Engineer: Which surface of the target does this minibinder cover? The target is a proline rich signal peptide protein from Gammaproteobacteria: MHVFSVVKLTRKLLLMLALCWSVPAVAETFRVEHADVRKVGNGHILNASISYPLTPRVLEALEHGVPITFFQEIQLINEIPVLGPLWQWNRKVWRTELVYELRFHQLSRQYVLTAVSTQKFQTFPTIEEALASMGRINALTLPPEILLKHNRLQLRLRSGLDLHALPTPMRPGALLSTKWQLTSPWTEAKWY

The starting binder has 64 residues: EPFPRLSRDEERRLNRASRRAVRGGPAARRAFYRALFRIYRRYPKHYDFFRRFFDDEAEAALAA

The predicted pose of the binder on its target:
């Protein structure tokens, strides 16, 4: 009567093997490719590169003239050891946010990238050039008063879409859809 | 222009429904999508954009 048990075991093994062959799709998201803090003279500067793989839904919105707003959030974190190397208390001691609006102008067929705080803009013939320009943080000066006051600092940064800046007709759909939730993970900068 | 100008009443109604949909459950979301498409049904290009733009949830709300 042991032949029946071998057949049942073989079916379970085949089902487990079939499950191993189904590979979940990896969702593309924004990514901080690198970030570093370098000492220059008596100051410190941040350099970073961020990739912005947009979904077809976001691209379609851009092509219809919908403005898309991006944020780049940068924080300095004071790392306070509590239990030696086993535990630390992290306190945010400084924060800034760079905000960009990307828009496609149909008549000129140009992508317009606007830094919201300064209202300075650049135009690009392709979206790839616009996103690459936005994703470069070159020599951003860090606040020396914060760096002088704290001994154990880490810098982290992330970037995402500001979905609340979308036109009203699009907000609930975008806020409830994973296709619009493209925020990068937090990435810690290397210090040199 | 990417979106037609709405009347002040239409925009207020849509904004209110939008805030409720973000905080609410499926019924509030369906109410928002019905209000949205009622406003934009006379604008075929924008109506078609919203049908393609939103996920199956929006399409289900319109079918009901």
């Amino acid at each position: 009567m042991h032949v029946f048990s071998v057949v049942k075991l073989t079916r379970k093994l085949l089902l487990m093997l079939a499950l191993c062959w189904s590979v979940p799709a990896v969702a593309e998201t924004f990514r901080v490719e690198h970030a570093d803090v370098r000492k220059v003279g008596n100051g410190h500067i941040l350099n970073a590169s961020i990739s912005y793989p947009l979904t077809p839904r976001v691209l379609e919105a851009l092509e219809h003239g919908v403005p898309i707003t991006f944020f780049q959030e940068i924080q300095l974190i004071n790392e306070i050891p509590v239990l030696g190397p086993l535990w630390q208390w992290n306190r945010k001691v400084w924060r800034t946010e760079l905000v960009y609006e990307l828009r496609f102008h149909q008549l000129s067929r140009q992508y317009v990238l606007t830094a919201v705080s300064t209202q300075k803009f650049q135009t690009f013939p392709t979206i790839e050039e616009a996103l690459a320009s936005m994703g470069r943080i070159n020599a951003l000066t860090l606040p020396p008063e914060i760096l002088l006051k704290h001994n154990r600092l880490q810098l982290r940064l992330r970037s995402g879409l500001d979905l609340h800046a979308l036109p009203t007709p699009m907000r609930p759909g975008a806020l409830l859809s994973t296709k619009w939730q493209l925020t990068s993970p937090w990435t810690e900068a290397k210090w040199y | 222009e990417p979106f037609p100008r709405l009347s002040r009443d239409e925009e207020r109604r849509l904004n209110r429904a939008s805030r409720r949909a973000v905080r609410g459950g499926p019924a509030a979301r369906r109410a928002f999508y019905r209000a949205l498409f009622r406003i934009y049904r006379r604008y075929p290009k924008h109506y078609d954009f919203f049908r393609r733009f939103f996920d199956d949830e929006a399409e289900a709300a319109l079918a009901a």

Analyst: It covers two stretches of the target: a largely polar one from Arg57 to Val66, and a more hydrophobic one around Pro169, Met170 and Pro172. All structures and mutation effects here are computed, not measured.

Engineer: Call the best design so far the baseline. How does mutating the binder's proline 2 to aspartate and phenylalanine 32 to isoleucine rank against it?

Analyst: Below it in predicted binding, so both are dropped. Loop residue Pro2 lies against target Gly65, and Phe32 in helix 2 against target Pro169 and Pro172. The variant cannot be placed reliably, and neither mutation can be blamed alone.

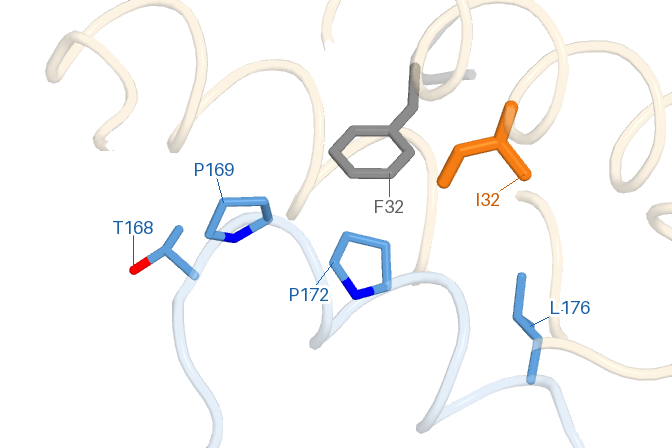
Phenylalanine 32 to isoleucine, with the old side chain gray, the new one orange, and target Pro169, Pro172 and their neighbours blue. The close-ups each come from a single predicted structure, whose polar contacts are dashed; the text counts only contacts that most of the models share.

Engineer: What is phenylalanine 54 to isoleucine, in helix 3, likely to do to binding?

Analyst: Enhance it, by prediction, making a new baseline. Phe54 touches target Met170 and Gly173, and its backbone hydrogen-bonds to target Arg57, which Ile54 only grazes. However, binder Pro2 and Phe3 gain target Val66 and Pro169 respectively, so the loop may sit better.

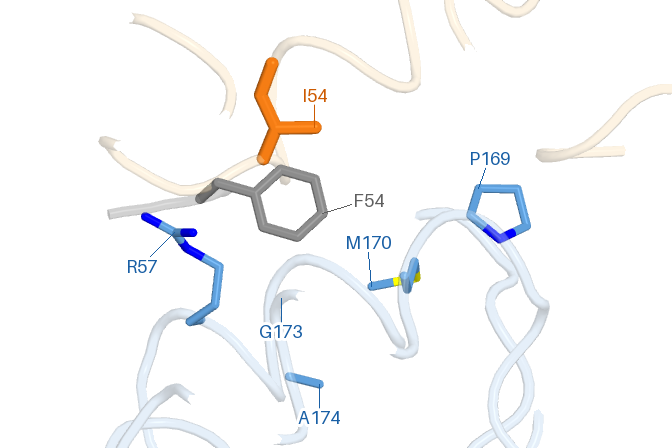
Phenylalanine 54 to isoleucine, with target Arg57, Met170 and Gly173.

Engineer: Can a variant with phenylalanine 53 to threonine out-bind that baseline?

Analyst: No, it is predicted to fall short. Phe53 rests on target Glu60, Ala61 and Met170, while threonine keeps only Glu60, probably being too short to span them.

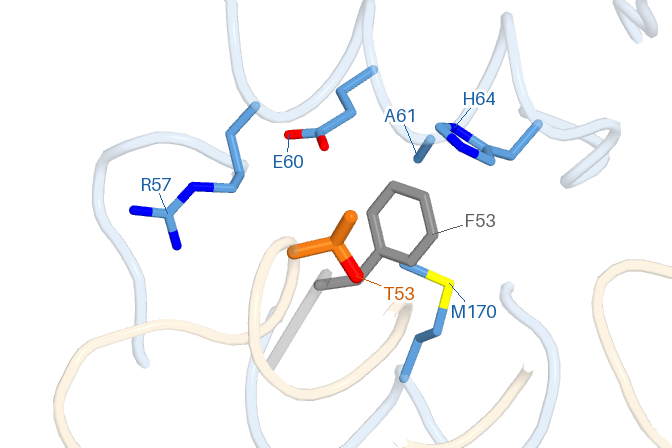
Phenylalanine 53 to threonine, with target Glu60, Ala61 and Met170.

Engineer: Is aspartate 56 to glutamate, also in helix 3, better, worse or a tie?

Analyst: A predicted tie, so Asp56 stays. It has no steady partner here, whereas the longer glutamate forms a salt bridge with target Lys179. Binder Phe50 loses target Pro169, which may offset the gain.

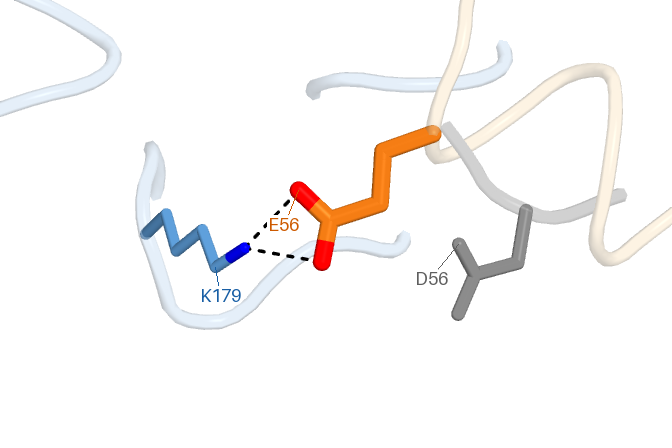
Aspartate 56 to glutamate, with target Lys179.

Engineer: Where does serine 18 to alanine, in helix 1, rank?

Analyst: Above the baseline in predicted binding, and it carries forward. Both residues touch target Pro172, but a methyl group plausibly suits that nonpolar ring better than a hydroxyl does.

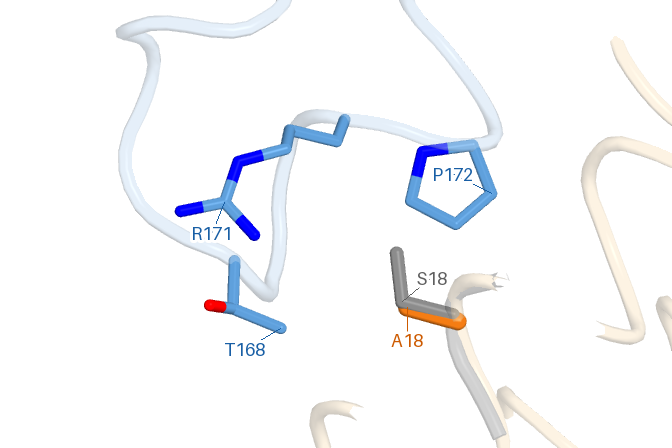
Serine 18 to alanine, with target Thr168, Arg171 and Pro172.

Engineer: What should I expect from valine 22 to leucine with phenylalanine 53 to glutamine?

Analyst: Weaker predicted binding, so the baseline stands. The binder shifts, and position 22 in helix 1 keeps target Pro172 but trades Leu175 for Gly173. Of Phe53's target partners, Arg57, Glu60, Ala61 and Met170, glutamine retains only Met170.

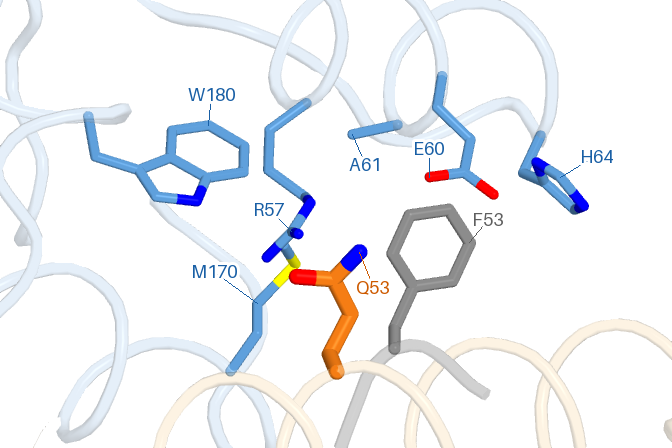
Phenylalanine 53 to glutamine, with target Arg57, Glu60, Ala61 and Met170.

Engineer: Can phenylalanine 50 to leucine with isoleucine 54 to phenylalanine beat the baseline?

Analyst: Yes, it is predicted to, and both are kept. Position 50 in helix 3 stays on target Pro169, which Ile54 only brushes, and the restored Phe54 has no steady contact. Binder Tyr40 gains target Pro169 and binder Phe49 gains target Val66, suggesting that the pair lets other residues settle closer.

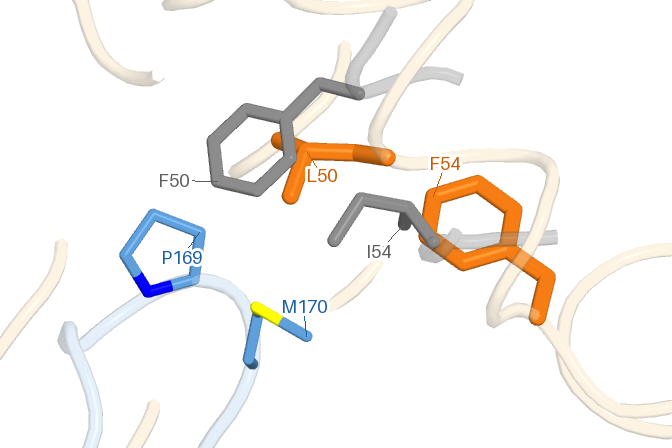
Phenylalanine 50 to leucine and isoleucine 54 to phenylalanine, with target Pro169 and Met170.

Engineer: Better, worse or a tie for phenylalanine 3 to tyrosine, in the loop?

Analyst: Far worse, by prediction. Phe3 nestles among target Val66, Pro167, Pro169 and Met170, while tyrosine keeps only Pro167. Its hydroxyl is probably hard to accommodate among these nonpolar groups.

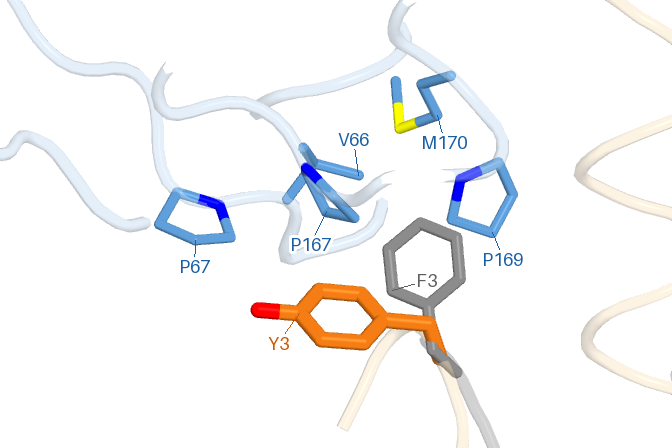
Phenylalanine 3 to tyrosine, with target Val66, Pro167, Pro169 and Met170.

Engineer: How does arginine 29 to tryptophan, in helix 2, rank?

Analyst: Far below the baseline in predicted binding. Arg29 leans on target Leu176, and the variant has no dependable placement. A rigid ring may not fit where a flexible chain does, but the contacts cannot confirm that.

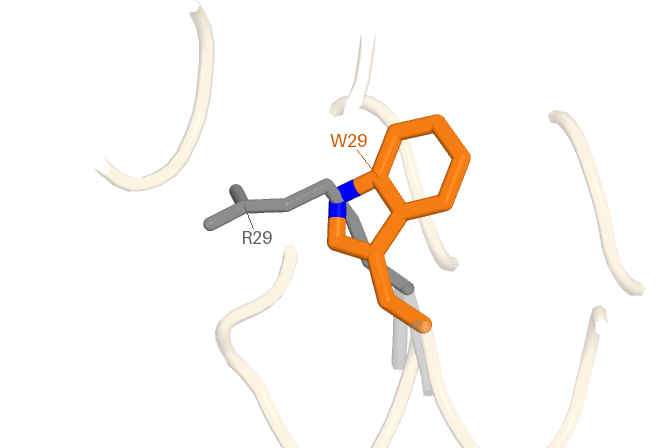
Arginine 29 to tryptophan, with the old binder overlaid on the new pose and no target residue near enough to draw.

Engineer: On the present baseline, what is valine 22 to leucine with phenylalanine 53 to glutamine likely to do?

Analyst: Enhance predicted binding this time, so both are adopted. Leu22 keeps valine's target partners, Pro172 and Leu175, and adds Arg171. Gln53 still lies against target Arg57 and Met170, and hydrogen-bonds to target Glu60, Trp180 and the Arg57 backbone, which a phenyl ring cannot do. The two trials of this pair differ only at binder positions 50 and 54, so those neighbours appear to decide whether it fits.

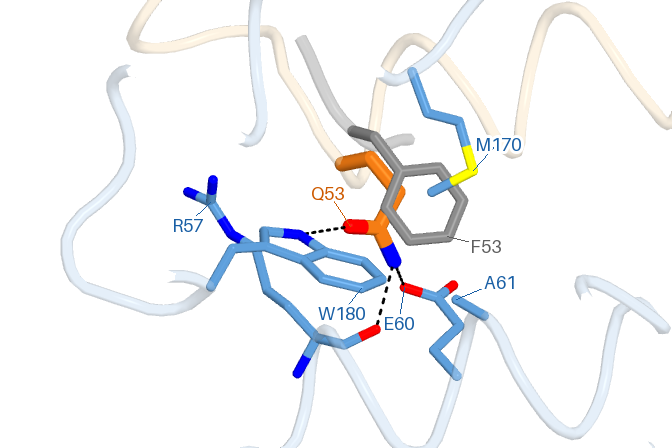
Phenylalanine 53 to glutamine, with target Arg57, Glu60, Met170 and Trp180.

Engineer: Can a variant with alanine 18 to tyrosine and glutamate 57 to aspartate out-bind that?

Analyst: No, it is predicted to fall far short. Tyr18 adds target Leu175 to Pro172, but binder Leu14 and Asn15 lose target Thr168. In helix 3, binder Glu57 has a salt bridge to target Arg57 and a hydrogen bond to target Ser177, and aspartate makes neither. Added bulk, shortened reach or both could be responsible.

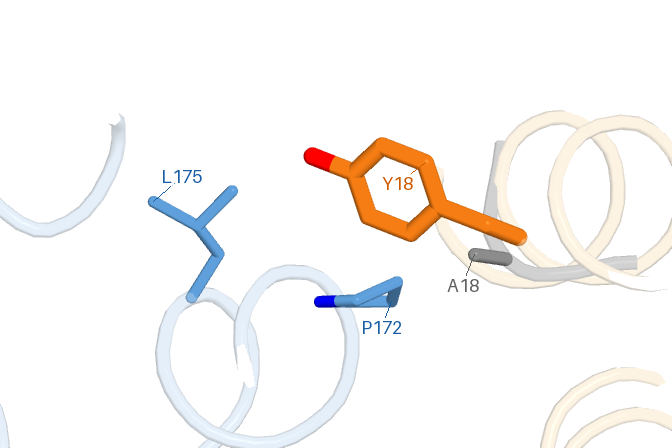
Alanine 18 to tyrosine, with the old binder overlaid on the new pose beside target Pro172 and Leu175.

Engineer: How would you tag proline 2 to isoleucine with glutamate 57 to aspartate: better, worse or tie?

Analyst: Far worse in the prediction. Ile2 keeps target Gly65 and Val66, but loses target Pro67 and the backbone hydrogen bond to target His64. Binder Asp57 again has no steady partner. That makes it a suspect, though no trial isolates it.

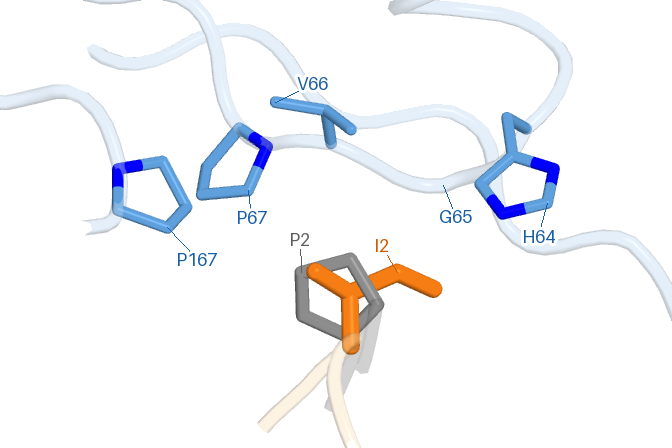
Proline 2 to isoleucine, with target His64, Gly65, Val66 and Pro67.

Engineer: Where does phenylalanine 54 to isoleucine rank against this baseline?

Analyst: Far below it in predicted binding, with no trustworthy pose. Phe54 now covers target Met170, Gly173 and Ala174. Since the same mutation helps earlier, the ring's value seems to depend on its surroundings, perhaps binder Leu50 and Gln53.

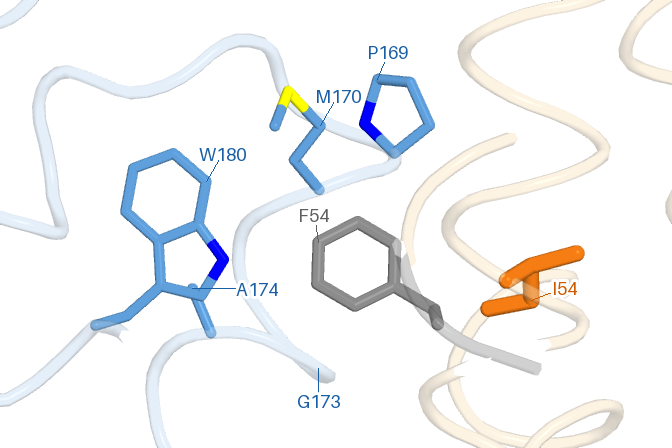
Phenylalanine 54 to isoleucine, with target Met170, Gly173 and Ala174.

Engineer: What is phenylalanine 49 to glutamine, in helix 3, likely to do?

Analyst: Greatly diminish predicted binding. Phe49 links both target stretches, touching Glu60, Ala61, His64, Val66 and Met170. The variant's position is uncertain, and a flexible amide probably cannot replace that broad nonpolar face.

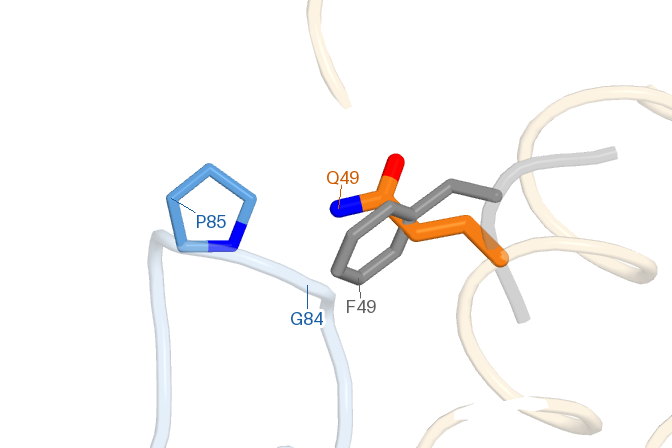
Phenylalanine 49 to glutamine, with the old binder overlaid on the new pose beside target Gly84 and Pro85.

Engineer: Can phenylalanine 49 to histidine with leucine 50 to lysine beat the baseline?

Analyst: No, its predicted binding is far weaker, and it finds no reliable seat. Histidine makes the linking ring smaller and more polar, while lysine brings a charge to where Leu50 meets target Pro169. Either could disrupt the hydrophobic centre.

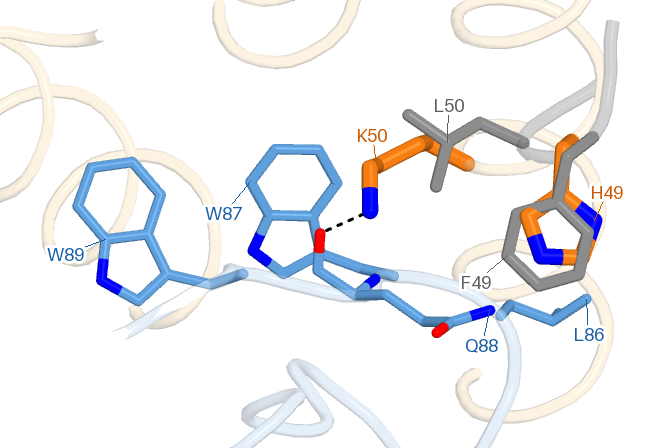
Phenylalanine 49 to histidine and leucine 50 to lysine, with the old binder overlaid on the new pose beside target Leu86 through Trp89.

Engineer: Is leucine 14 to tyrosine, in helix 1, better, worse or a tie?

Analyst: Far worse, as modelled. Tyrosine keeps leucine's contact with target Thr168, and both touches target Pro169 and hydrogen-bonds to its backbone. Yet binder Asn15 loses its hydrogen bond to target Thr168, and binder Pro2 and Ala21 lose target Gly65 and Pro172. The larger ring may push these residues away.

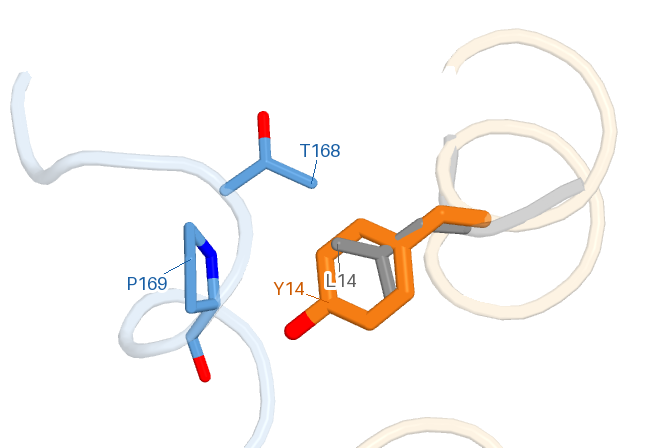
Leucine 14 to tyrosine, with target Thr168 and Pro169.

Engineer: How does arginine 5 to glutamate with glutamine 53 to phenylalanine rank?

Analyst: Far below the baseline in predicted binding. Loop position 5 has no steady target contact either way. Phe53 touches target Met170 and Trp180 but lacks glutamine's hydrogen bonds. That is a plausible cause, although the charge reversal may also matter.

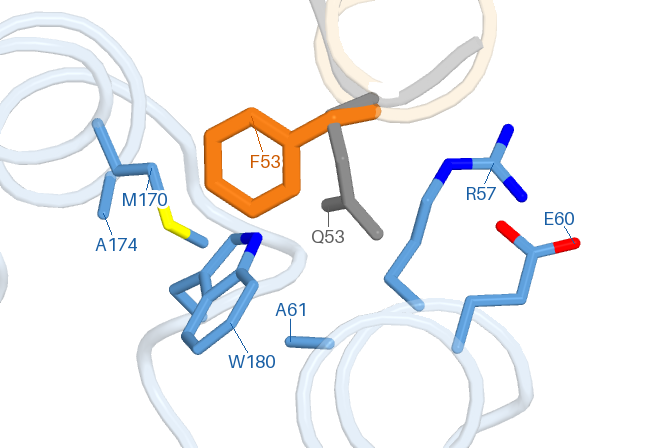
Glutamine 53 to phenylalanine, with target Arg57, Glu60, Met170 and Trp180.

Engineer: Which design is best overall?

Analyst: The one combining serine 18 to alanine, valine 22 to leucine, phenylalanine 50 to leucine and phenylalanine 53 to glutamine. It has a confidently modelled interface and is predicted to bind far better than the start: EPFPRLSRDEERRLNRAARRALRGGPAARRAFYRALFRIYRRYPKHYDFLRRQFDDEAEAALAA

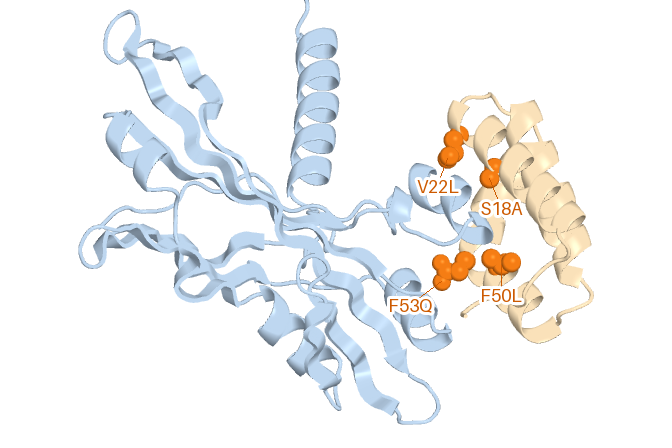
The whole final complex, with the target pale blue, the binder pale orange and the changed side chains as orange spheres.

Engineer: So what does this target want from a binder?

Analyst: The predictions favor nonpolar cover for target Pro169 and Met170, supplied by binder Phe3, Phe49, Leu50 and Phe54. Against target Pro172 they favor a small alanine at 18 and an aliphatic residue at 22. The best design meets the polar part with Gln53, bonding to target Arg57, Glu60 and Trp180, and with Glu57, long enough to reach target Arg57 and Ser177. It also keeps Pro2 against the target loop.

They disfavor added polarity at binder positions 3 and 49, threonine at 53, and bulky aromatics at 14, 29 and possibly 18. Positions 22, 50, 53 and 54 are best judged together, because the same mutations there can raise or lower predicted binding depending on the rest of the design.